The target is the photosystem II reaction center protein Psb28 from Phaeophyceae.

Target sequence: MKAIIQFIKGVEETTIPTINITRSTDGTTGTATFIFEDASLFYTGINPESEISGMFLIDKEGVLSTKDLNAKFIEGKPKTLQALYIMKNAEAWDRFMRFMERYSDENNLTFIRA

Starting minibinder: ESFILRLLKKYFKNDPKKRKEGENALKALKEKGIEPFMFVPKKDLAILEDPDKFPGGKKIAAKYLKSFVKFAKIALALQ

Folding the sequences together gives this model.
Amino acid sequence: MKAIIQFIKGVEETTIPTINITRSTDGTTGTATFIFEDASLFYTGINPESEISGMFLIDKEGVLSTKDLNAKFIEGKPKTLQALYIMKNAEAWDRFMRFMERYSDENNLTFIRA
Amino acid sequence: ESFILRLLKKYFKNDPKKRKEGENALKALKEKGIEPFMFVPKKDLAILEDPDKFPGGKKIAAKYLKSFVKFAKIALALQ
């Protein structure tokens, strides 16, 4: 099963986001901010304000999710979707990074120190 | 090596606003014990390594710097 992102169950998000990661130096906590410019979701005819239940990171190990979403509108139309995913321990970090490794391999991303 | 630090030193050394914003963000994260990373498209890695070789490369590098600064502020606020 490939690694995918969904905002609506069953609808794959095909826009590749900008992804910024932090990790505490002791390795126990982390954050990830996903920024989707012109998300493919916005062009499906689905009303994002009424139908988005979260961001779902789906791979062979299961589903990771967050409800920390913010949409930016320009002239009444959605343009940017921001999702915040928080990792509260090293196990959560390791699980999130396994999803990201699979997602990156499938979408030609590379992990770099900012 | 931090790619933000490399961009600031090589491509934005004569832009005091971008240098100050980027350096302040890196310093603030370091002081809080927070290490920043990104996932970037492999095609953009070549641009970020040498923006001068690509049309619009410095503009793309500036986009990543701006994203980093915004992101650093979000991460610091969660502390």

All structures and effects on binding here are a prediction model's presumably sensible guesses, not measurements.

## Round 1: Position 68

Binder F68, in helix 4, rests against the target's last residue, A114. What does the mutation F68->N do?

Result: Computed binding goes down, so the starting design remains the template, the best design so far. N68 hydrogen-bonds to target N20, but both its contact with A114 and binder I4's backbone bond to A114 disappear. The polar gain probably cannot replace that hold on the target's tail.

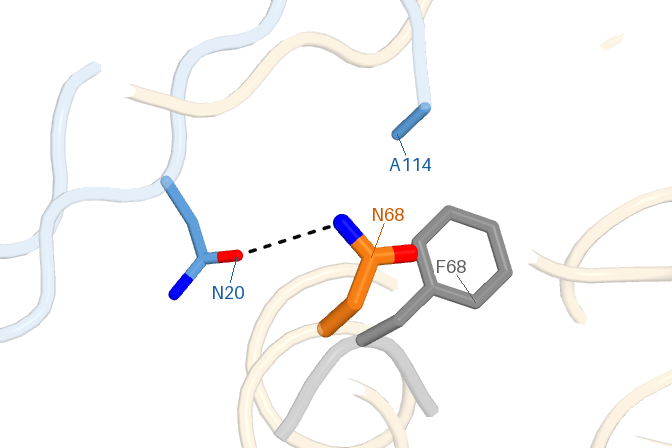
F68->N near target N20 and A114, with the old side chain gray, the new one orange and target residues blue. Only one of the repeated predictions is pictured each time, with dashes for its possible hydrogen bonds; the text counts only contacts that most of the models share.

## Round 2: Positions 2 and 35

Binder S2 hydrogen-bonds to the backbone of target A114. Binder E35 pairs with target R23 through the backbone, touches T25 and forms a salt bridge with R113. How does S2->M + E35->Y fare?

Result: This is a poorer predicted binder. M2 touches A114 without the hydrogen bond, Y35 lacks the salt bridge, and binder I4 and G33 lose backbone pairing. Weaker polar anchoring may be responsible, though neither mutation is isolated.

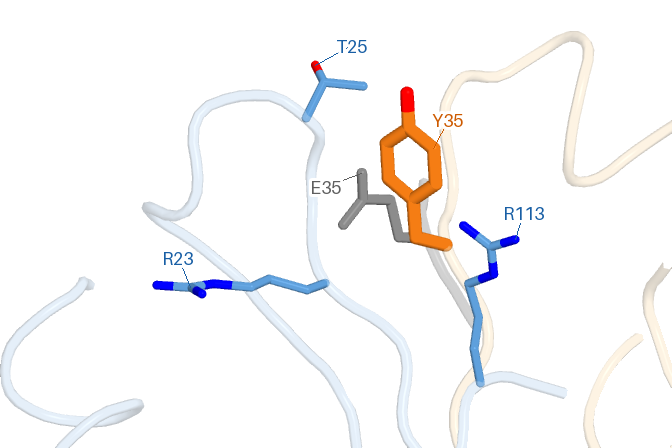
E35->Y beside target R23, T25 and R113.

## Round 3: Position 39

On the binder's strand, F39 bonds to the backbone of target I19 and nestles among I19, I21, M97, M100, S104 and F111. What happens with F39->M?

Result: The variant is predicted to bind worse. M39 keeps the backbone bond and reaches target L109 and T110, but loses I21, M97 and S104. A broad ring probably fills this mostly hydrophobic pocket better than a flexible chain.

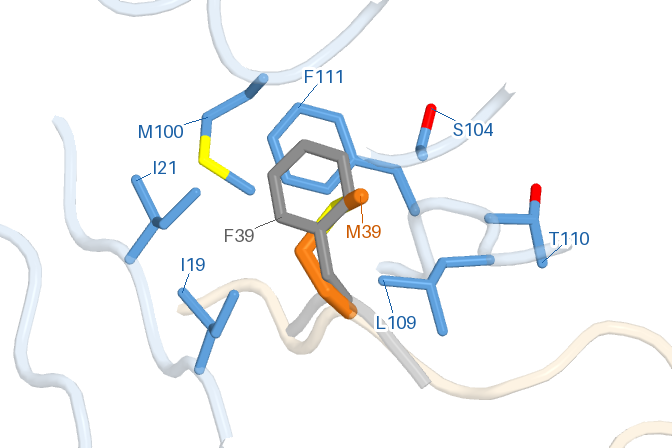
F39->M among target I19, I21, M100, S104 and F111.

## Round 4: Position 42

Binder K42, in helix 3, bonds to the backbone of target N108 and lies along N108, L109 and T110. What is the effect of K42->W?

Result: The mutation is predicted to be advantageous and joins the template. W42 keeps the backbone bond, touches N108 and L109, and adds a hydrogen bond to T110, which may contribute to the gain.

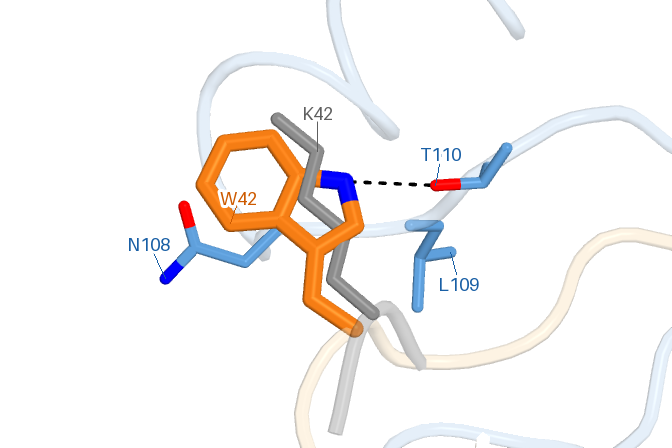
K42->W beside target N108, L109 and T110.

## Round 5: Positions 42 and 56

Binder W42 contacts target N108 through T110, while G56, in the binder's helix 4, has no steady target contact. Where does W42->K + G56->E lead?

Result: Computed binding goes up, and this becomes the template. The restored K42 touches only N108, and E56 makes no lasting contact. Since G56->E is now the sole difference from the start, it accounts for the advantage over that design. The contacts do not explain why, though glutamate may steady the helix better than glycine.

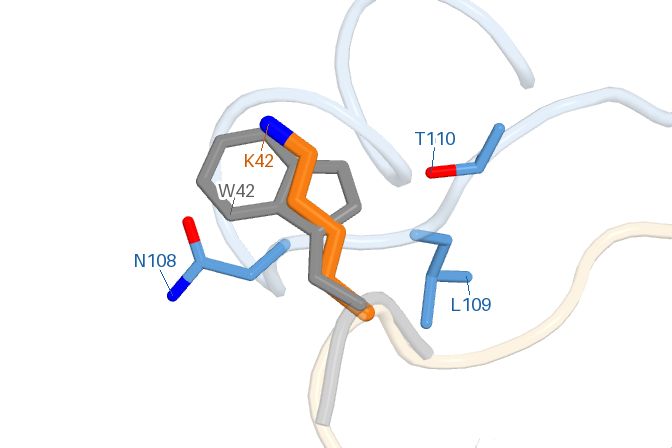
W42->K beside target N108, L109 and T110.

## Round 6: Positions 38 and 40

Binder M38 touches target N20 and bonds to the backbone of I112, while binder V40 pairs with target T110. What comes of M38->F + V40->I?

Result: Computed binding is about level, and the template stays. F38 adds contact with target T18 and A114, and I40 with I112, while binder L45 loses target T110. The preserved backbone bonds may matter more here than side-chain size.

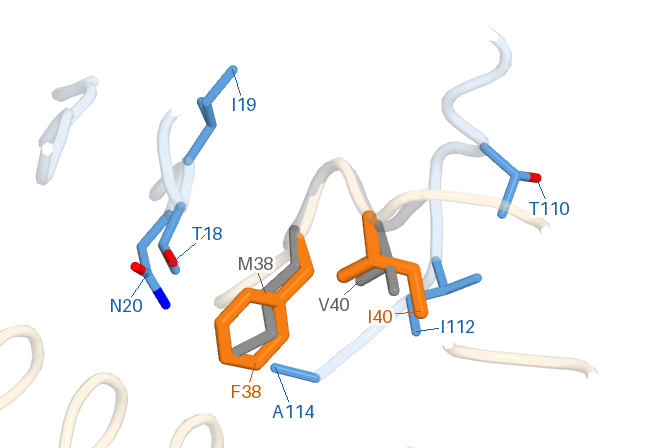
M38->F + V40->I near target T18, N20, T110, I112 and A114.

## Round 7: Positions 34 and 39

Binder I34 leans on target T22, and binder F39 occupies the hydrophobic pocket. How does I34->D + F39->M compare?

Result: It is expected to be a far weaker binder. D34 only grazes target T22 through T25, M39 misses I21 and M97, and binder F3 and I4 lose backbone bonds to the target's tail. F39->M alone cost less on an earlier template, suggesting that aspartate, charged and ill-suited to strands, adds harm.

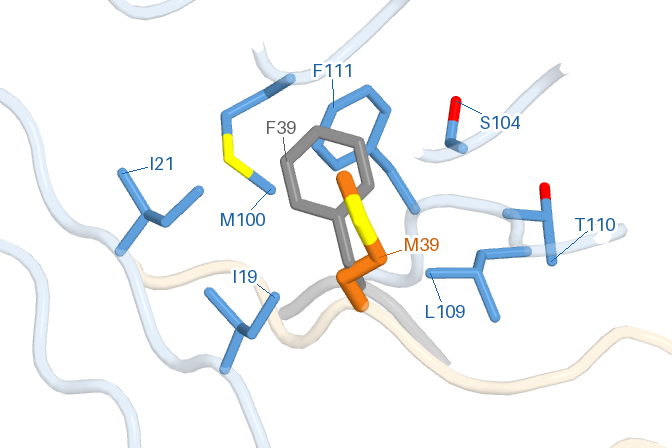
F39->M with target I19, I21, M100, L109 and F111.

## Round 8: Position 74

In helix 4, binder I74 touches target L84. Does I74->M make a difference?

Result: The mutation is predicted to be tolerated, with no clear gain, so the template keeps I74. M74 merely brushes target T33, Q82 and L84, suggesting that a snug fit here is not essential.

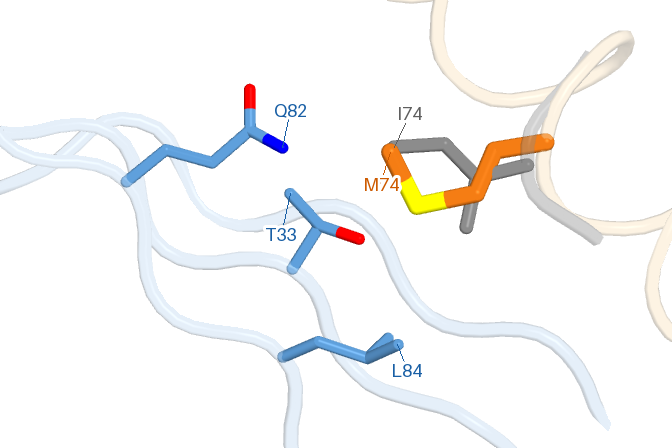
I74->M near target T33, Q82 and L84.

## Round 9: Position 42

Binder K42 now contacts only target N108, including through its backbone. What about K42->F?

Result: Predicted binding hardly moves, and K42 stays. F42 retains the backbone bond and adds contact with target L109 and T110, so simply covering more of this surface seems to offer little.

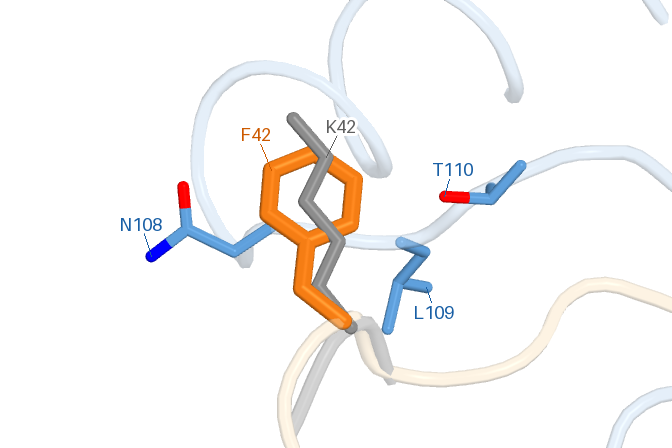
K42->F alongside target N108, L109 and T110.

## Round 10: Position 36

Binder P36 sits against target A114 and shares a backbone hydrogen bond with it. What follows from P36->S?

Result: Computed binding is essentially unchanged, and the template stands. S36 keeps the bond but loses the packing, while binder M38 picks up A114, and binder K63 and S67 reach target T18. These shifts may offset one another.

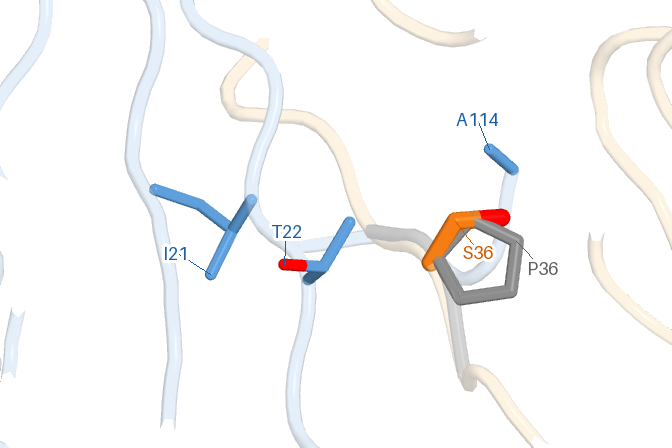
P36->S near target I21, T22 and A114.

## Round 11: Positions 39 and 71

Binder F39 fills the pocket, while F71, in helix 4, lies across target N20, I21, T22 and T33. What does F39->N + F71->R bring?

Result: The pair is predicted to be damaging and is dropped. N39 loses target I21, M97, M100 and S104, and R71 retains only N20 and T33. A small polar residue in a greasy pocket is a plausible cause, but arginine's share is unknown.

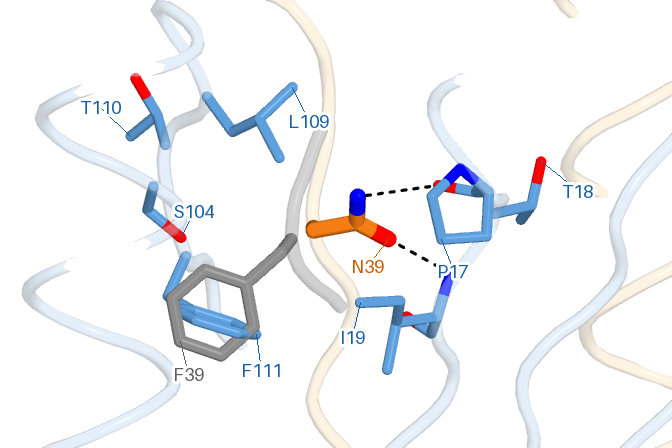
F39->N among target I19, S104, L109 and F111.

## Round 12: Position 71

The ring of binder F71 covers target N20 through T22, plus T33. How does F71->A turn out?

Result: This is a better predicted binder and becomes the template. A71 still touches N20 and T33. Binder S67 gains a hydrogen bond from its backbone to target N20, and binder K63 and M38 reach target T18 and A114, respectively. Small, helix-friendly alanine may let helix 4 settle more comfortably against the target's sheet.

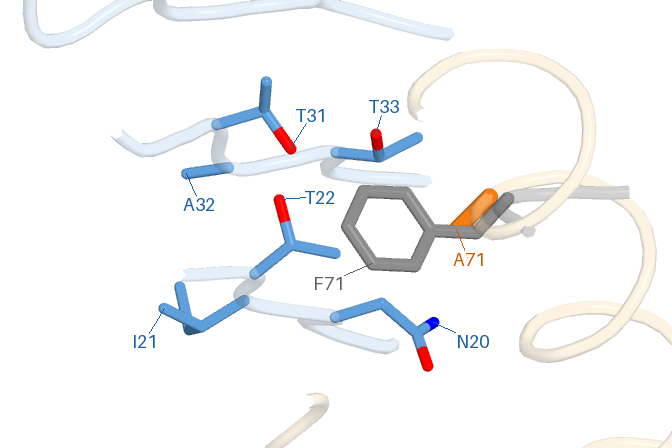
F71->A facing target N20, I21, T22 and T33.

## Round 13: Position 35

In this template, binder E35 pairs with target R23 and touches T25, with no steady salt bridge to R113. What does the charge reversal E35->R do?

Result: It is predicted to bind about equally well, and E35 stays. R35 loses T25 but keeps the backbone bond, while binder G33 gains a hydrogen bond to T25. Charge seems to matter little here.

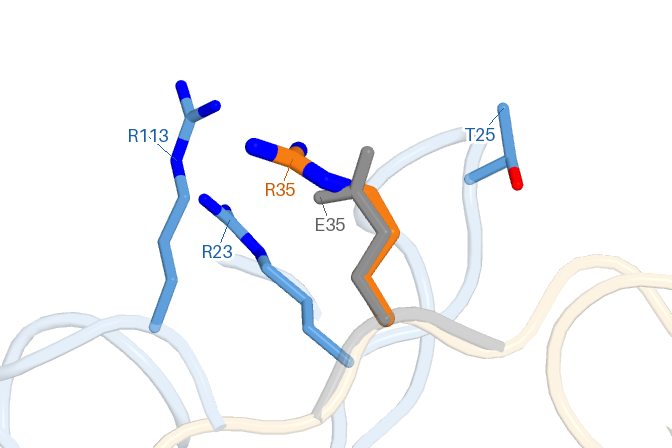
E35->R beside target R23, T25 and R113.

## Round 14: Positions 34 and 37

Binder I34 touches target T22. Binder F37 pairs with target I21 and lies against F111, I112 and R113. What happens with I34->L + F37->I?

Result: Computed binding goes down. L34 only skims target T22 through S24, and I37 keeps its backbone bond and F111 but loses I112 and R113. Binder F3 also loosens its hold on the target's tail. Isoleucine may be too short to span the ring's footprint, although it is not tested alone.

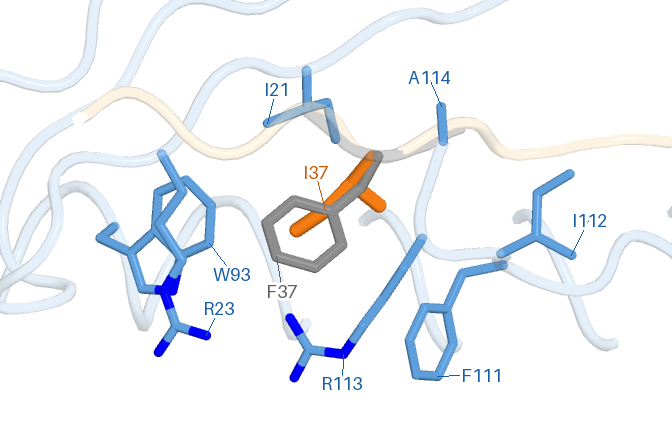
F37->I near target I21, F111, I112 and R113.

## Round 15: Position 40

Binder V40 pairs with target T110 and now touches I112. What does V40->I do by itself?

Result: The mutation is predicted to be neutral and is not carried forward. I40 makes the same contacts, so its extra carbon apparently adds little.

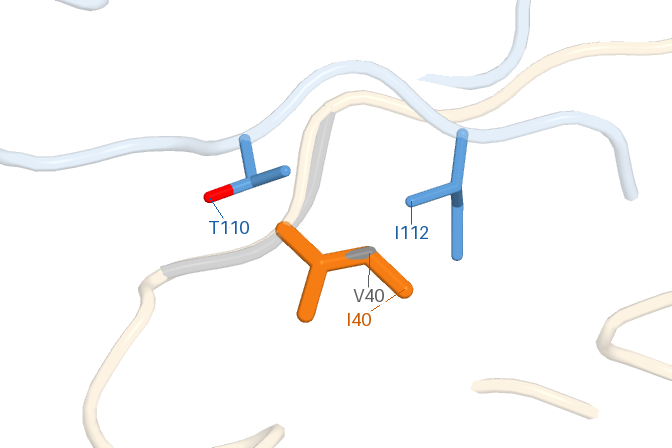
V40->I beside target T110 and I112.

## Round 16: Positions 3 and 34

Binder F3 touches target I112 and A114 and bonds to the backbones of R113 and A114. Binder I34 meets target T22. How does F3->Y + I34->L fare?

Result: Computed binding holds about steady, and the template is unchanged. Y3 retains the backbone bonds and I112, while L34 shifts to target S24. Leucine's apparent tolerance here points toward F37->I as the likelier problem in round 14.

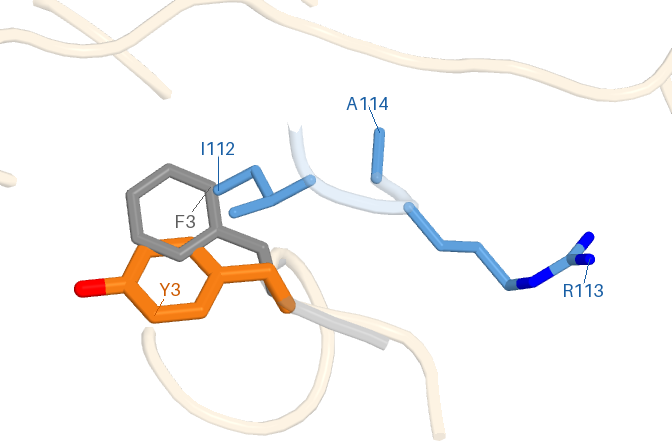
F3->Y beside target I112, R113 and A114.

## What the predictions favor

The best design comes from round 12 and carries G56->E + F71->A. It is expected to be a far stronger binder than the start, and its interface is predicted with confidence.

Final sequence: ESFILRLLKKYFKNDPKKRKEGENALKALKEKGIEPFMFVPKKDLAILEDPDKFPEGKKIAAKYLKSFVKAAKIALALQ

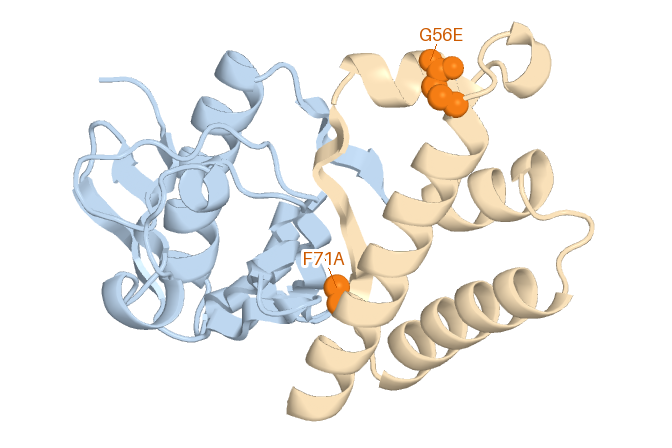
The final complex, with the target pale blue, the binder pale orange and the side chains from G56->E + F71->A as orange spheres.

The predictions favor a binder strand, around positions 34 to 41, whose backbone pairs with target I19, I21 and R23 on one side and T110, I112 and A114 on the other. It does best with phenylalanine at 39 for the hydrophobic pocket, probably another at 37, and probably a hydrophobic residue at 34. Several poorer variants lose backbone bonds from binder F3 or I4 to the target's tail, so these look worth preserving.

In the binder's helix 4, the predictions prefer phenylalanine to asparagine at 68, a small alanine to a ring at 71, and glutamate to glycine at 56, despite its lack of steady target contact. Binder positions 35, 36, 38, 40, 42 and 74 each accept some variation. The changes to avoid are a slimmer or polar residue at 39, a small polar one at 68 and, on evidence from paired mutations, aspartate at 34 or loss of the ring at 37.